Student: The target is a polyketide cyclase from Actinomycetes. What is its binding site like?

Tutor: It spans helices, strands and loops, with many hydrophobic side chains and several basic ones. All structures and binding effects here are computed predictions, not experimental findings.

Student: The target sequence is: MAKVTRTMCAAAEQVYAILADGWTYSDWVVGTAHIRDVDASWPQPGSRLHHKVGPWPLSINDTSTVTALTPGRGLALRAGIWPLGEAAVRITLEPTSAGETRVTMFEDFQAGPLHWLKNKINDMVLHRRNVEALRRLAELAEHSRHTIRSRR

Our first template, an 89-residue minibinder, is: SRERELAAEVIAELDSYSRADIVDFLDFLFGEIGGVSIDEAEFDILYDYANARGGLTPAELAAYVAFQMGLDAEEILDFLRRFERYRRQ

A model of the two together, with the target as the first chain:
Amino acid sequence: MAKVTRTMCAAAEQVYAILADGWTYSDWVVGTAHIRDVDASWPQPGSRLHHKVGPWPLSINDTSTVTALTPGRGLALRAGIWPLGEAAVRITLEPTSAGETRVTMFEDFQAGPLHWLKNKINDMVLHRRNVEALRRLAELAEHSRHTIRSRR
Amino acid sequence: SRERELAAEVIAELDSYSRADIVDFLDFLFGEIGGVSIDEAEFDILYDYANARGGLTPAELAAYVAFQMGLDAEEILDFLRRFERYRRQ
């Protein structure tokens, strides 16, 4: 299981807008090379994101499903992370001041080989992935804010 | 694309390795990145799971594992060069 927290210079609404747009996930989720399709109902519970793992020739199809939604404040997913398994992911958004949000990402393997092995490899892999994912998410969210101000 | 070309190069270099050398490379990689180890039995569990979807080589599996850890193709090639230096000693 991994828990990673990052404070972002973006309002919770800005971060949530990225989470609510399934087409952004290839830009911030580690190992996701391409988004093939997003259900029109994303991010409602039960909606799916269809993606490709790795760049060519390492192009395998996988799926992630929303399991819970807290509008404006977070979501939970069951994420396909082939070939490592499937993970439960929960992302929470906590506004800390005007234009600033504490983002926490919880992740744990629920199925597949890293769940079966239940060892330090799981924690290392999840921690590394979540640190990088939150770094990329921050760049997207903070860039959106700068774009709003760019025409002076 | 350049990343696809480099990913193909990663696979080609790993394809020159025996299965045992692939396991040793992943063990080296996990040690360098996170201070953890992987053995052949653990690799076999990963490999069997991956091949339930159809034919991966050990080289392809190792590359997918590295990409899922957030490494790009250039970083993997660097780790391969470092691994070669490591095992000559």

What does Y49I/G70M do to the binder?

Tutor: It comes out far behind in the prediction. Y49, in binder helix 3, lies against target P83, G85, G112, P113 and W116, while loop residue G70 grazes target V30 and R128. The variant cannot be placed reliably, so its contacts are unknown and neither substitution can be singled out.

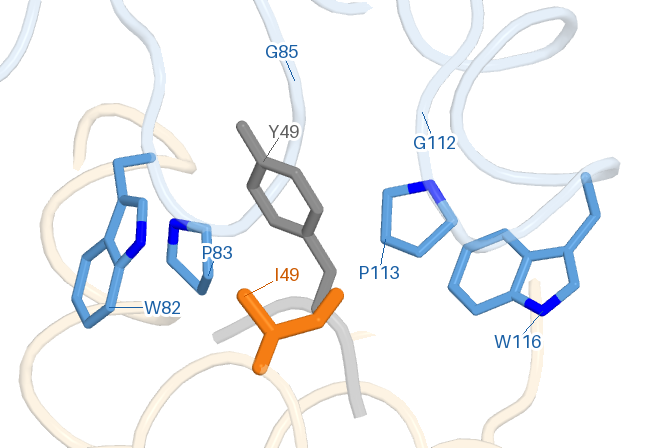
Y49I near target P83, P113 and W116, with the old side chain gray, the new one orange and target residues blue. The close-ups each come from a single predicted structure, whose polar contacts are dashed; the text follows the consensus of the predictions, so the two can differ.

Student: What about Y64V/F67L?

Tutor: It is predicted to be neutral, and the template stays. In helix 4, Y64 contacts target V53, L58, I60, W82 and P83 and hydrogen-bonds to the target backbone; valine keeps only W82 and P83. Leucine gives up F67's contacts with target P55 and L58. The contacts don't explain why these losses are tolerated.

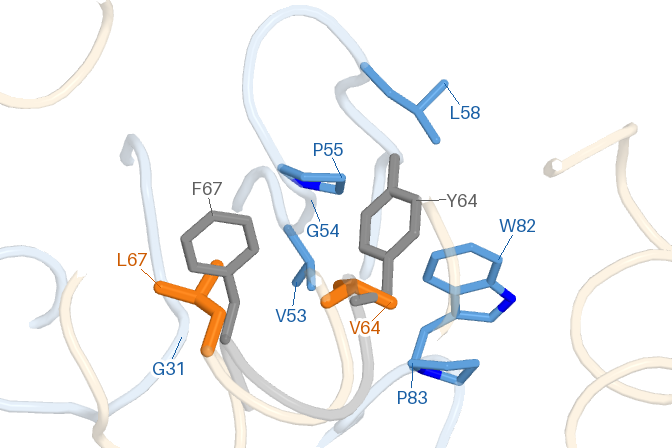
Y64V/F67L beside target P55, L58, W82 and P83.

Student: And A63Y/M69Y?

Tutor: That scores far below the template. In helix 4, Y63 gains contact with target P55 and a hydrogen bond to the W56 backbone, while Y69 keeps methionine's partners, target M124, V125 and R128. The larger rings may fit poorly, but the contacts show no clear cause.

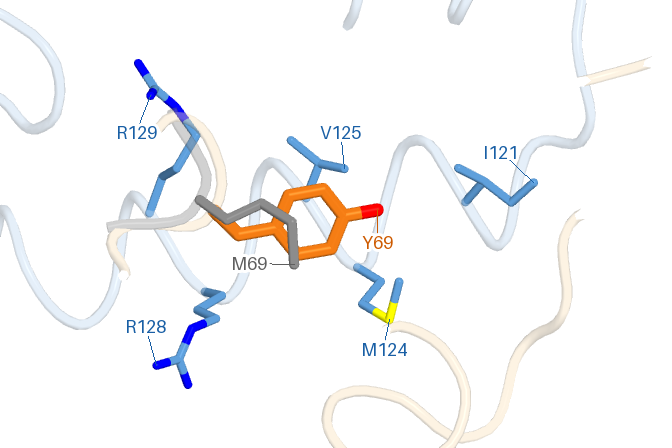
M69Y beside target M124, V125 and R128.

Student: How does A7E/I11L fare?

Tutor: It comes out ahead in the prediction and becomes the template. In helix 1, A7 only skims a target loop, whereas E7 rests against that loop's P55 and W56 and hydrogen-bonds to the W56 backbone. L11 keeps target L58 and adds P57. Together they plausibly hold this loop more snugly.

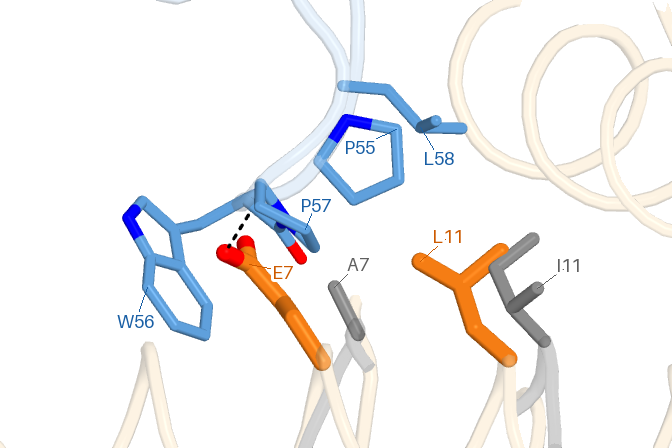
A7E/I11L along target P55, W56, P57 and L58.

Student: What happens with S37Y/L61W?

Tutor: The pair is predicted to be deleterious. Loop position 37 still only brushes target I121, and position 61 in helix 4 still meets only target P83. Binder helix 3 gains some contacts but loses others with target L117, P113 and W116, so the added bulk may shift it.

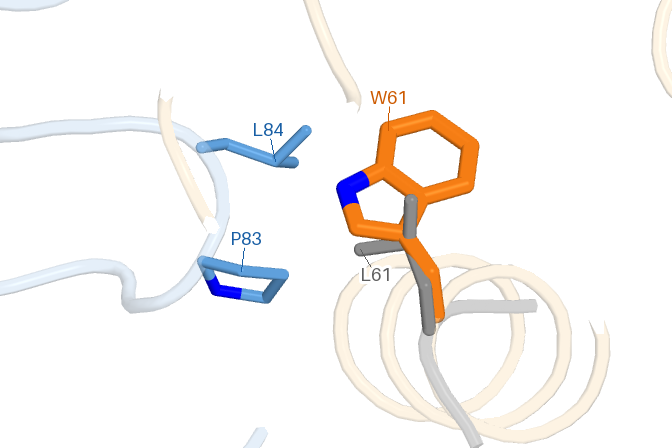
L61W near target P83 and L84.

Student: And R4I/F30Y?

Tutor: It scores below the template. Position 4 in helix 1 keeps target W56, and position 30 in helix 2 keeps target I121 and M124. A hydroxyl may be unwelcome beside those nonpolar residues, though R4I could equally be responsible.

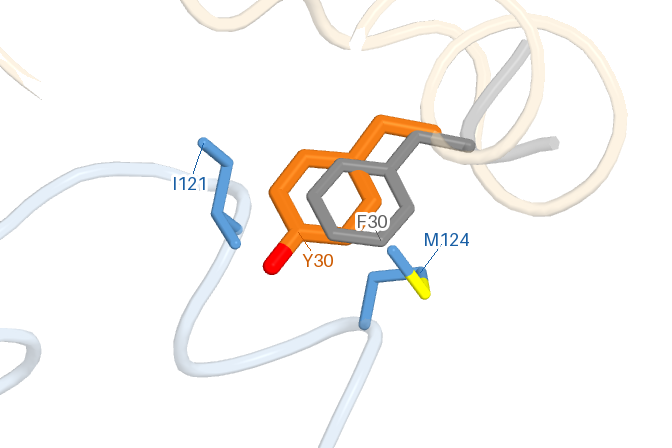
F30Y beside target I121 and M124.

Student: What does D15R/E42V do?

Tutor: It is predicted to be beneficial, and both substitutions join the template. R15 in helix 1 lightly reaches target L58, where aspartate has no lasting contact. In helix 3, V42 keeps target L117 and trades glutamate's hydrogen bond to N119 for contact with I121. Valine suits those hydrophobic neighbours, but either substitution could supply the gain.

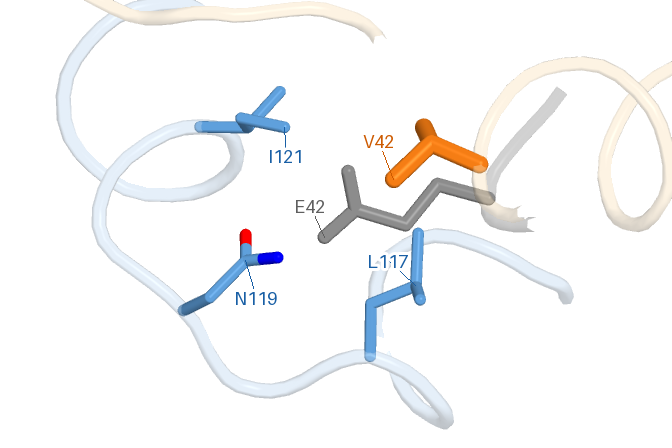
E42V near target L117, N119 and I121.

Student: How about V42E/Y49K?

Tutor: That variant scores far below the template. E42 leaves target L117 and I121 for W116 and a salt bridge with K120. K49 keeps target P83 and adds L114, but loses G112, P113 and W116. A flexible, charged chain is probably a poor replacement for a flat ring there.

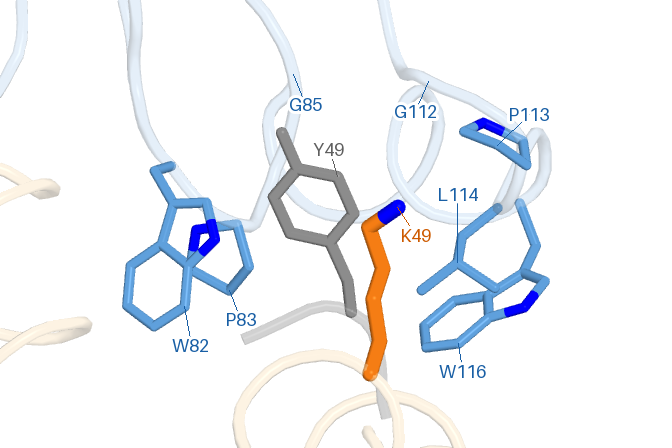
Y49K among target P83, P113, L114 and W116.

Student: And A12N/V42E?

Tutor: It comes out level in the prediction, so the template stays. Position 12 in helix 1 has no persistent target contact either way, and E42 swaps target I121 for the N119 hydrogen bond again. This suggests that valine is dispensable, and that Y49K drives the previous variant's drop.

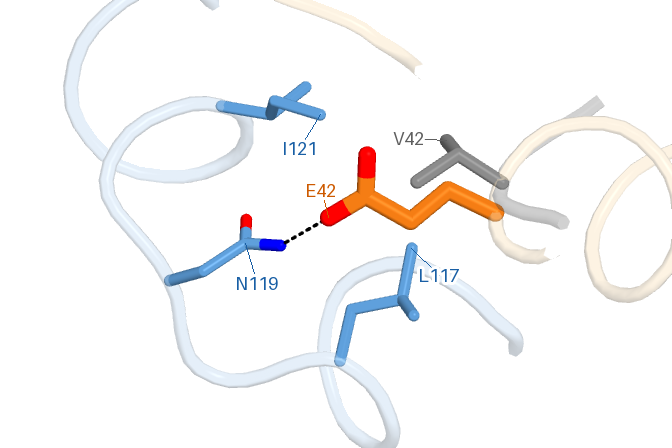
V42E near target L117, N119 and I121.

Student: What about A41E/Y49K?

Tutor: It comes out behind in the prediction. Position 41 in helix 3 stays off the target, while K49 retains target P113 and W116 but loses P83 and G112. Binder A50 also parts from target W82. Lysine apparently cannot span the surface that tyrosine covers.

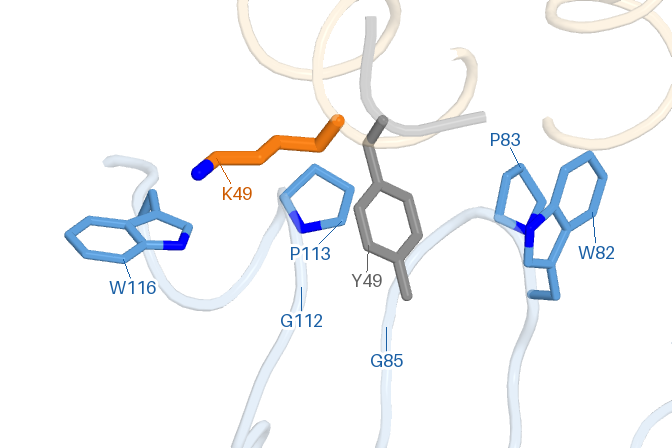
Y49K beside target P83, G112, P113 and W116.

Student: How does L46G/Y64H compare?

Tutor: It is predicted to be strongly deleterious. G46 nearly loses leucine's contact with target P113, and glycine may destabilize helix 3. H64 retains much of tyrosine's footprint, though not target V53 and G54. Since an earlier variant tolerates valine at 64, glycine is a reasonable but unproven suspect.

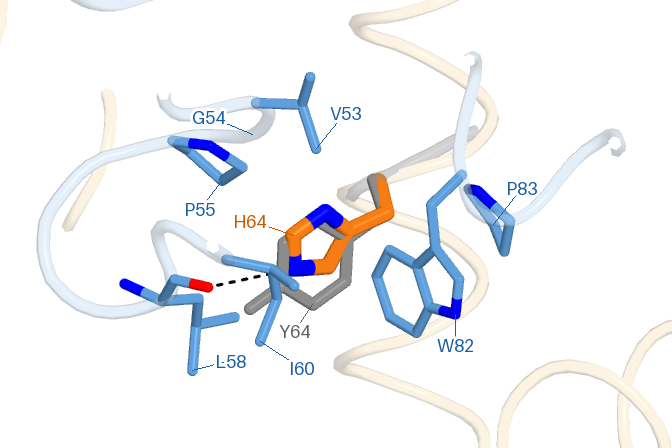
Y64H among target V53, L58, I60, W82 and P83.

Student: And V36A/A50R?

Tutor: This falls far behind in the prediction. Binder loop residue V36 nestles against target K120, I121 and M124, whereas alanine scarcely reaches the latter two. R50 in helix 3 meets target W82, as A50 does. Binder I38 and V42 also lose contacts, suggesting a loosened hydrophobic cluster, although arginine's bulk may contribute.

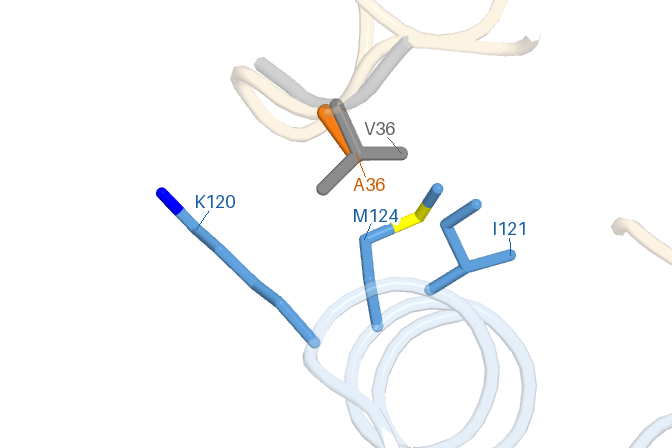
V36A beside target K120, I121 and M124.

Student: What comes of F67I/Q68T?

Tutor: It scores far below the template. In helix 4, position 67 moves from target P55 to W56. T68 touches target L84 and R129 and keeps its backbone hydrogen bond to R129, but lacks glutamine's side-chain bonds to R129 and the W82 backbone. Threonine may be too short, and both new residues are beta-branched, which helices tend to disfavor.

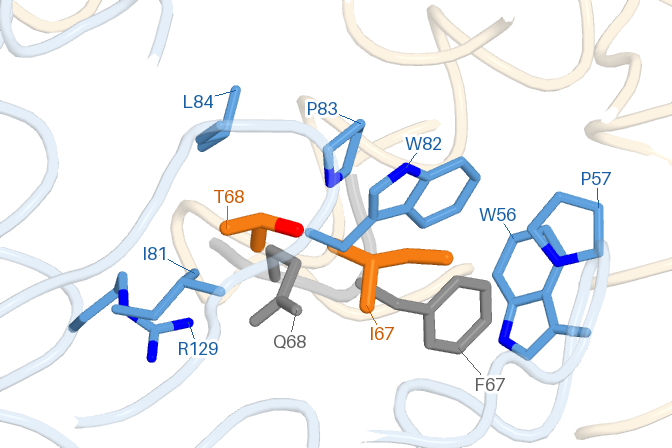
F67I/Q68T near target W56, W82, L84 and R129.

Student: And Y64R/F67V?

Tutor: It is predicted to be highly deleterious. The template's two rings cover target V53, G54, P55, L58, I60, W82 and P83, but the variant has no dependable placement to compare. Because Y64V/F67L is tolerated, adding charge to this hydrophobic patch may matter more than losing the rings.

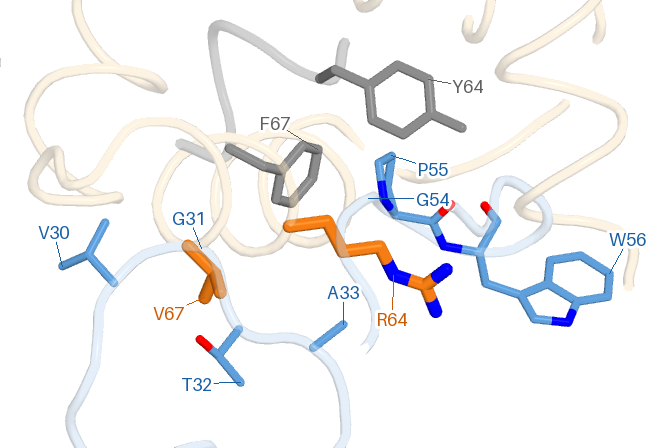
Y64R/F67V laid onto the earlier design's pose, near target V30, G54, P55 and W56.

Student: What about Y49K/Y64A?

Tutor: The prediction puts it far behind. K49 retains only target P113, and A64 only target W82 and P83. Shrinking both broad contacts probably leaves much nonpolar surface uncovered.

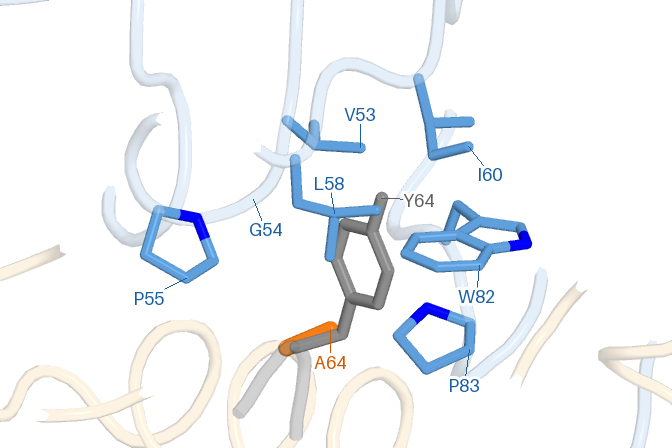
Y64A among target V53, L58, I60, W82 and P83.

Student: How does S37W/Q68S do?

Tutor: It scores below the template. W37 loses serine's faint contact with target I121. S68 still hydrogen-bonds to the target W82 backbone and adds L84, but loses the side-chain bond to R129. Binder F30, I38 and V42 also shed contacts with target M124 or I121, so the cost may be spread out.

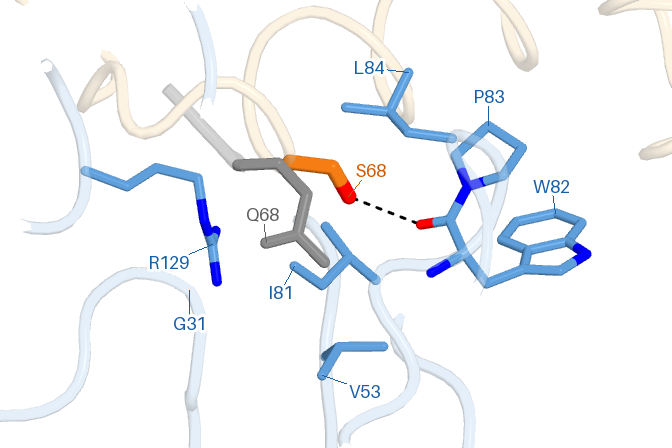
Q68S near target W82, L84 and R129.

Student: And R4E/Y49K?

Tutor: It comes out far behind in the prediction. E4 touches target W56 as arginine does, while K49 again loses target P83 and G112. That fits the other lysine variants, although the charge reversal at position 4 may add to the penalty.

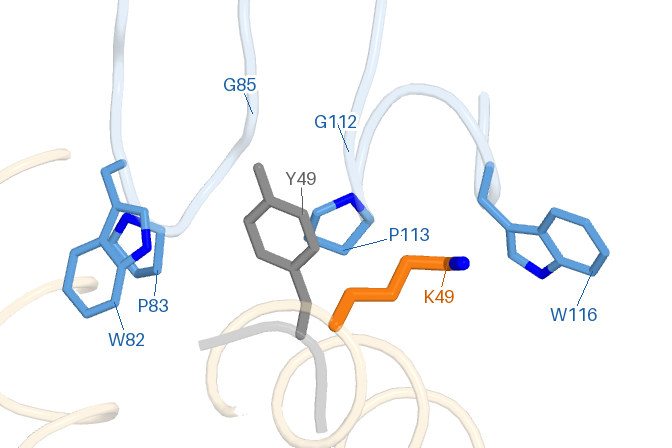
Y49K near target P83, G112, P113 and W116.

Student: Which design is best overall?

Tutor: The template carrying A7E/I11L/D15R/E42V, which is predicted to improve on the start. Its sequence is: SRERELEAEVLAELRSYSRADIVDFLDFLFGEIGGVSIDEAVFDILYDYANARGGLTPAELAAYVAFQMGLDAEEILDFLRRFERYRRQ

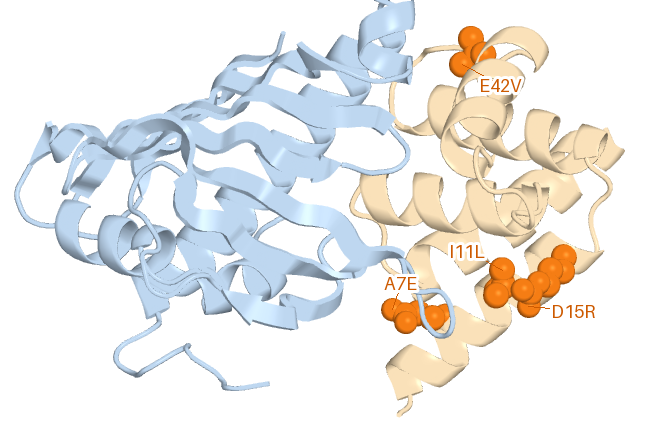
The final complex, with the target pale blue, the binder pale orange and side chains that differ from the start as orange spheres.

Student: What does this target want from a binder?

Tutor: The predictions favor broad hydrophobic coverage with a few well-placed hydrogen bonds. They favor aromatic Y49 spanning target P83, P113 and W116, and Q68 linking the target W82 backbone to R129. Nonpolar F30, V36 and M69 cover the target helix bearing I121 and M124, while E7 with L11 suits the target stretch from P55 to L58. Binder positions 64 and 67 do best as a hydrophobic pair, not necessarily aromatic. R15 and V42 are favored together, though glutamate also appears acceptable at 42.

The predictions argue against lysine at 49, arginine at 64, glycine at 46, shorter side chains at 36 or 68, and extra bulk at 61, 63 or 69. Each warning rests on paired substitutions, and the one about position 49 has the most consistent support.